# Substitutions in a minibinder against an Aquimarina lipocalin-like protein

The target is a lipocalin-like domain-containing protein from Aquimarina.

Target sequence: MKKRVFAYAGLLFITCSFLLSCNNDDDETQIPTTAVTTSKQYKDITSANKEINSIVENVFNTETNIGNKSFSNVKTPECATITSEVTDEKKTVTIDFGDNCELPNGEVISGRIQMSFSLKLDTESKIEITYSLDKIVYKDITVSGTATTIFSFNSDTGNTKFTTNSDFAFAWKDGLSATSKTNFETESFPGNSNPDTPPNLIFYSLTTGSSLTQFSNGDRFAVEITTPLRDESSCQYTVSGVMVTTENSAVITLNYGDGECDNIATQTDADGNETTIEL

Starting binder: NLKKKIFDEIFDFFAKNFGFFFFFGIFGSFFGFIFGNSSEFRQKRFDFVRKAQKLFKKVLKELKKSS

All binding outcomes here are computed from predicted structures, and nothing is measured.

Mutant 1. Phe14Asp, Phe21Tyr, Phe33Ile and Leu60Phe together produce far weaker predicted binding than the starting design, which stays the baseline. In that design, Phe14 in the first helix sits against target Phe117, Ile127, Ile129 and Phe151, and Phe33 in the second meets a patch including target Phe184, Leu229 and Met243. The binder's loop residue Phe21 makes only glancing contact, and its third-helix Leu60 rests on target Phe153. The mutant cannot be placed reliably. A charge among hydrophobic side chains makes Asp14 a plausible culprit, but no substitution is isolated.

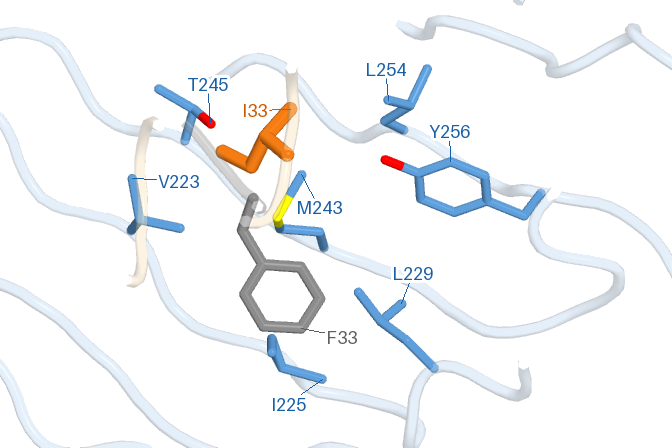
Phe33Ile, with the old side chain in gray, the new in orange and target residues, including Ile225, Leu229 and Met243, in blue. Dashes in these pictures mark polar contacts in a single prediction; the description keeps to bonds found in a majority of the models.

Mutant 2. Phe30Trp makes predicted binding weaker and is dropped. Neither ring has a lasting contact with the target from this second-helix position, yet the binder shifts. The larger indole may be harder to accommodate, though the contacts do not explain the loss.

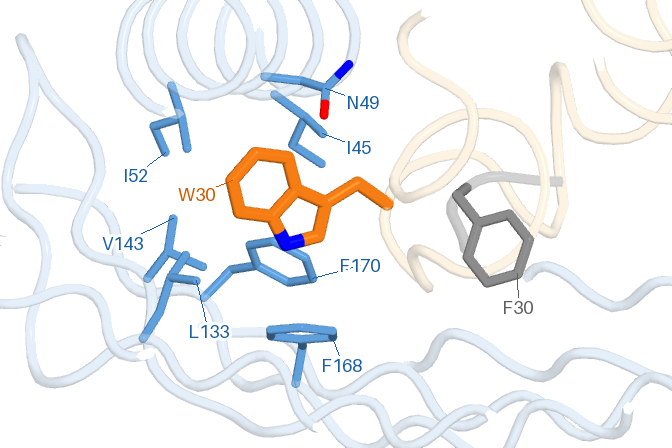
Phe30Trp near target Ile45, Ile52, Phe168 and Phe170, with the old binder superimposed on the new pose.

Mutant 3. According to the prediction, the Ser29Arg mutant binds worse than the baseline. The loop serine has no consistent partner, and arginine only grazes target Thr207 and Asp231. The binder moves, gaining some contacts while its Phe11 and Asp12 lose target Thr64 and Ile66, respectively. The long, charged side chain may disturb the fit without earning a salt bridge. Ser29 stays.

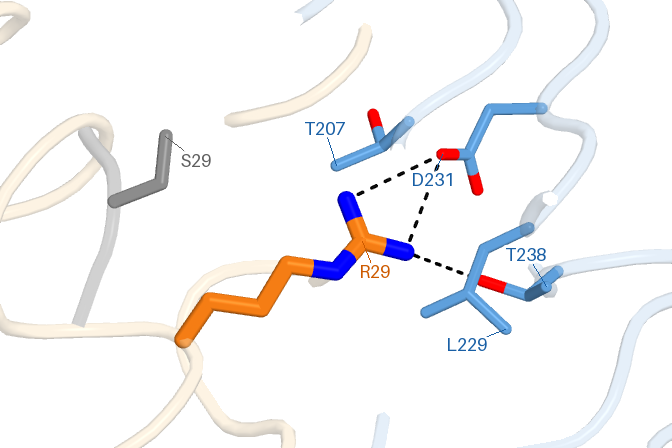
Ser29Arg near target Thr207 and Asp231, with the old binder superimposed on the new pose.

Mutant 4. With Lys3Asn, Ala15Trp, Ser39Tyr and Arg42Leu, the binder is predicted to grip the target far worse. In the baseline's first helix, Lys3 brushes target Glu89 and Ala15 lies against target Phe60. In its third, Ser39 touches target Gln236, while Arg42 forms a salt bridge with target Asp231 and a hydrogen bond to the Gln236 backbone. Leucine's side chain can make neither bond, and tryptophan may crowd the alanine's site. The mutant has no dependable pose to check either idea against, and the set is discarded.

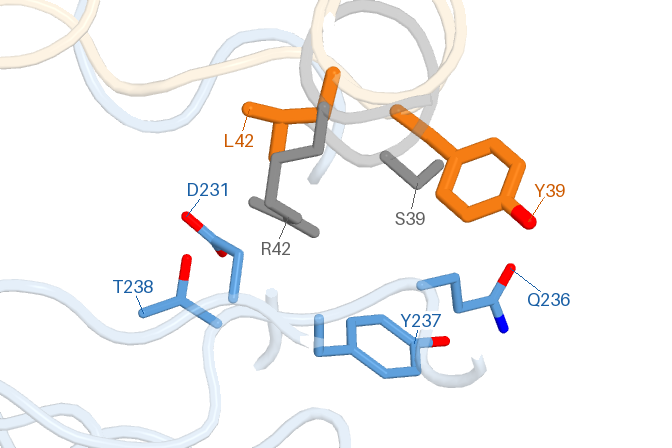
Arg42Leu and Ser39Tyr near target Asp231, Gln236 and Tyr237, with the mutant superimposed on the earlier pose.

Mutant 5. What Phe46Thr produces is far weaker predicted binding. From the third helix, the binder's Phe46 spans target Phe203, Tyr204 and the stretch from Asp231 to Ser233. Threonine is probably too small and polar to cover this partly aromatic surface, and the mutant's placement becomes uncertain. Phe46 is retained.

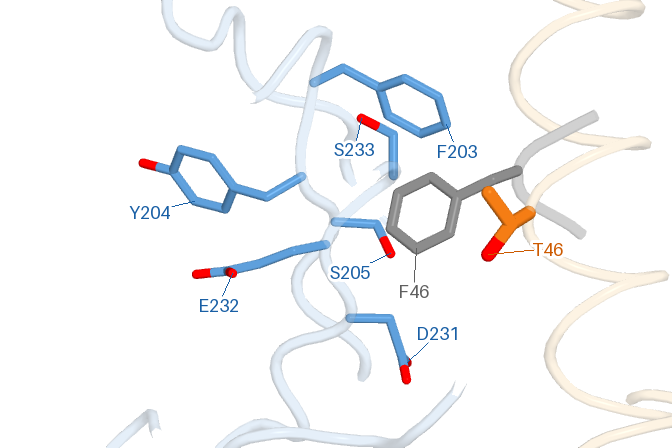
Phe46Thr among target Phe203, Tyr204, Asp231, Glu232 and Ser233.

Mutant 6. Ser39Phe makes predicted binding stronger, and this mutant becomes the baseline. Where serine meets only target Gln236, the ring also reaches Cys235, plausibly burying more of that target loop. Adjustments elsewhere may contribute: binder Ile26 gains target Tyr131 and binder Phe27 gains target Asn49 and Val143, although the binder's Phe14 and Phe33 lose some packing.

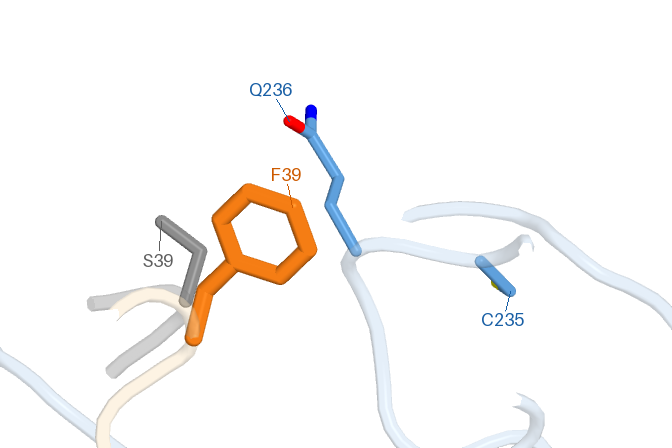
Ser39Phe beside target Cys235 and Gln236.

Mutant 7. The Phe11Asn mutant is predicted to bind worse than the baseline and is not kept. The first-helix phenylalanine nestles among target Phe60, Thr64, Lys91 and Phe117, whereas asparagine merely skims the last two. Binder Phe7 also loses target Phe117. A short amide seems a poor replacement in this cluster of rings.

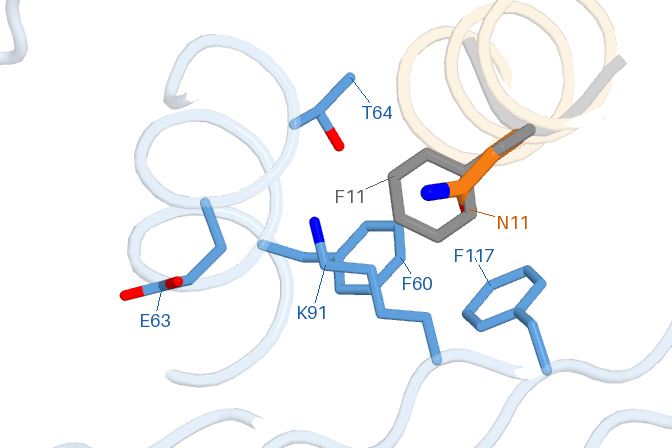
Phe11Asn among target Phe60, Thr64, Lys91 and Phe117.

Mutant 8. With Phe18Asn, Phe22Leu, Phe31Trp and Arg42Lys, the binder grips the target better in the prediction, and all four enter the baseline. In the binder's loop, position 18 trades packing against target Phe60 and Ile129 for a hydrogen bond to Glu57. Position 22 lets go of target Asn53, Val56, Met115 and Tyr131. In the second helix, position 31 moves from target Leu11, Tyr42 and Ile45 to Thr46. Binder Lys42, still positive, preserves the bonds to target Asp231 and Gln236. The binder resettles, with its Phe20 reaching target Phe60 and its Phe14 gaining target Ile129 and Phe162. The benefit may lie in this rearrangement, and no single substitution can be credited.

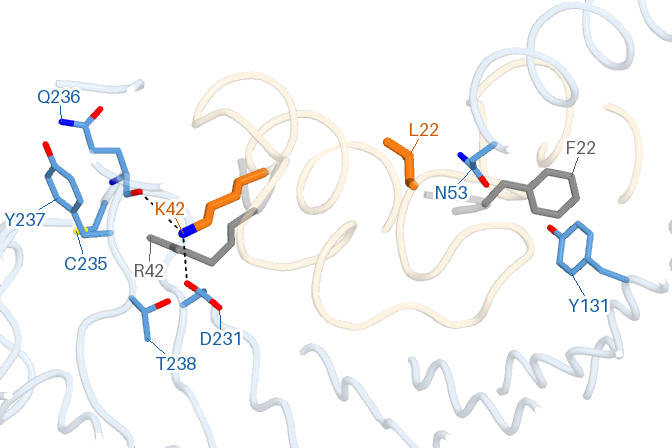
Arg42Lys and Phe22Leu with target Asn53, Tyr131, Asp231 and Gln236.

Mutant 9. Phe7Lys, Ile26Gln, Phe39Ser and Gln43Lys yield weaker predicted binding, so the baseline stands. The binder's first-helix Phe7 lies along target Glu89, Lys90, Lys91, Phe117 and Leu119. In a shifted pose, lysine keeps Leu119, forms a salt bridge with Glu89 and bonds to the target's Asp88 backbone, but loses the other packing. Binder Ile26 contacts target Ile52, Asn53, Val56 and Tyr131, a largely hydrophobic patch that glutamine leaves. Binder Ser39 gives up target Cys235, while position 43 has little contact either way. Lost packing at several sites could account for the decline.

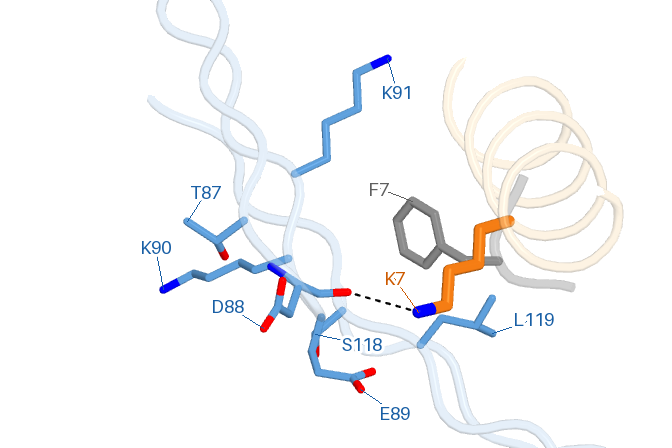
Phe7Lys near target Asp88, Glu89, Lys91 and Leu119.

Mutant 10. Phe24Glu weakens predicted binding and is set aside. The loop phenylalanine lies on target strand residues Phe162, Thr164, Phe184 and Glu185. Glutamate ends up only faintly touching target Asn49 and Asn53, and the displaced binder loses the bond from its Asn18 to target Glu57. A carboxylate probably suits neither the aromatic surface nor its acidic neighbor.

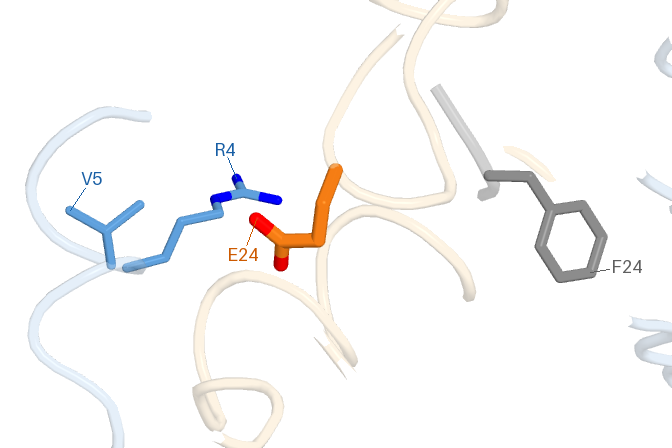
Phe24Glu with target Arg4 and Val5, the old binder superimposed on the new pose.

Mutant 11. According to the prediction, the mutant with Phe7Lys alone binds far worse than the baseline. Lysine retains only target Leu119 of the ring's partners. As the pose changes, binder Phe11 loses target Phe60 and binder Phe20 loses its backbone hydrogen bond to target Tyr131. This suggests that Phe7, which stays, helps seat the first helix. The loss is milder in mutant 9, so the substitution's cost appears to depend on its context.

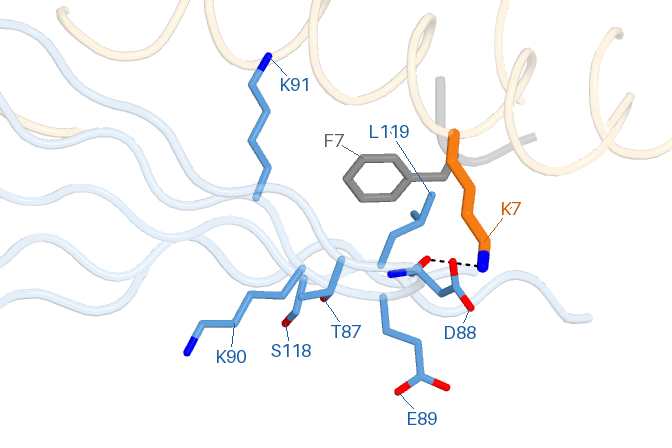
Phe7Lys beside target Glu89, Lys90, Lys91 and Leu119.

Mutant 12. With Phe7Lys, Phe21Leu, Trp31Phe and Phe33Glu, the modelled grip is far worse, and none is carried forward. The binder shifts, and its Lys7 again pairs with target Glu89. Position 21 exchanges target Val56, Glu57, Phe60 and Met115 for Ile129. Position 31 leaves target Thr46 and position 33 leaves target Thr186 and Thr207, each ending with only marginal contact. Since Phe7Lys alone causes a large loss, the share of the others is unclear.

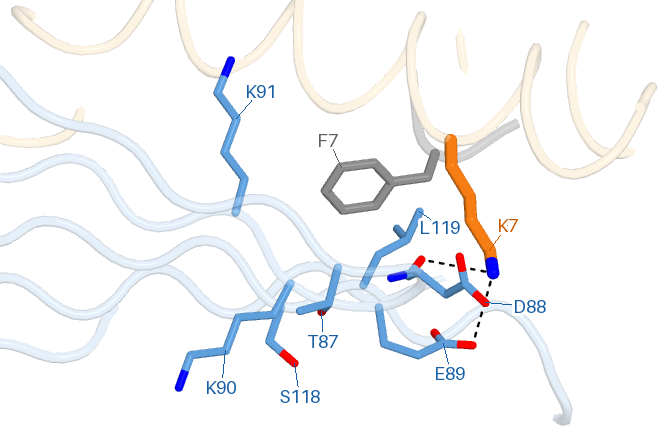
Phe7Lys with target Asp88, Glu89 and Leu119.

Mutant 13. Lys4Tyr, Phe7Ile, Lys42Asn and Phe56Tyr produce far weaker computed binding, leaving the baseline unchanged. In the first helix, Tyr4 adds packing along target Val86 to Asp88 and a hydrogen bond to the latter, while Ile7 keeps the ring's partners except target Phe117. In the third, Tyr56 stays on target Ile127, Phe151 and Phe153 and bonds to the Ser125 backbone, but Asn42 forfeits the links to target Asp231 and Gln236. The pose also moves. Losses at positions 7 and 42 may outweigh the new bonds, though neither is tested separately.

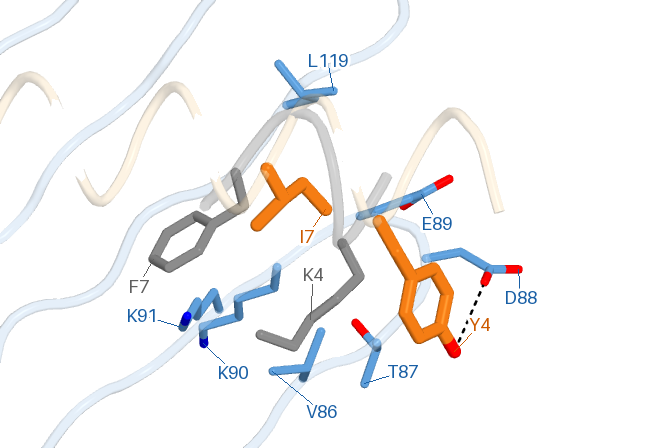
Phe7Ile and Lys4Tyr near target Val86 to Lys91 and Leu119, with the old binder superimposed on the new pose.

Mutant 14. Gly28Ser, Arg50Gln, Gln53Arg and Val59Tyr make predicted binding far weaker and are rejected. The binder's loop Gly28 forms a backbone hydrogen bond with target Thr182, whereas serine only rests against it. In the third helix, positions 50 and 53 keep target Phe203 and Phe153, respectively, and position 59 loses a faint contact with target Leu121. Binder Phe14 and Phe24 both lose target Phe162. Glycine may permit a loop shape that serine disfavors, but the combination leaves the cause open.

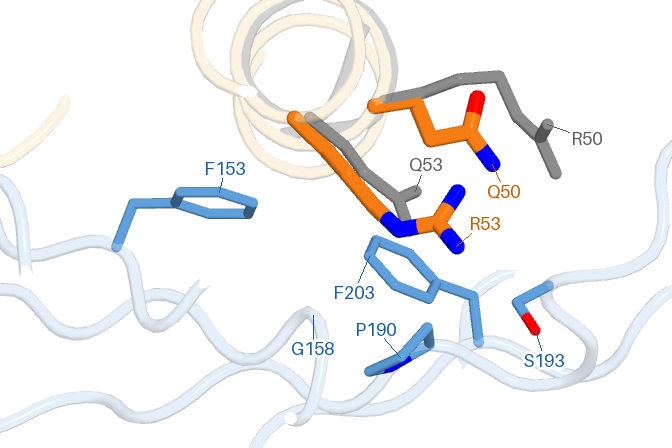
Gln53Arg and Arg50Gln near target Phe153, Gly158 and Phe203.

The best design overall is mutant 8, which carries Phe18Asn, Phe22Leu, Phe31Trp, Ser39Phe and Arg42Lys. It is predicted to bind far better than the start, and its interface is modelled with confidence.

Final binder: NLKKKIFDEIFDFFAKNNGFFLFFGIFGSFWGFIFGNSFEFKQKRFDFVRKAQKLFKKVLKELKKSS

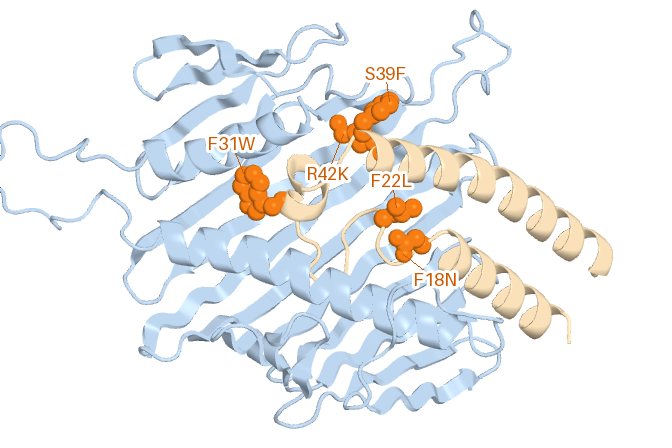
The final complex, with the target pale blue, the binder pale orange and side chains that differ from the start as orange spheres.

The predictions favor a binder that covers this target's hydrophobic patches with aromatic side chains. Single substitutions support phenylalanine at binder positions 7 and 11 around target Phe117, at 24 against target Phe162 and Phe184, at 39 beside target Cys235, and at 46 against target Phe203 and Tyr204. Binder Phe14, Phe21, Ile26 and Phe56 also pack broadly, though they are changed only in combinations, and the case for its Phe20 and Phe27 rests on contacts alone. The favored design also has a positive residue at 42 facing target Asp231, asparagine at 18 facing target Glu57, and glycine at 28. The predictions disfavor added bulk at 29 or 30 and small polar or charged replacements for the main packing rings, even in mutants that gain a salt bridge.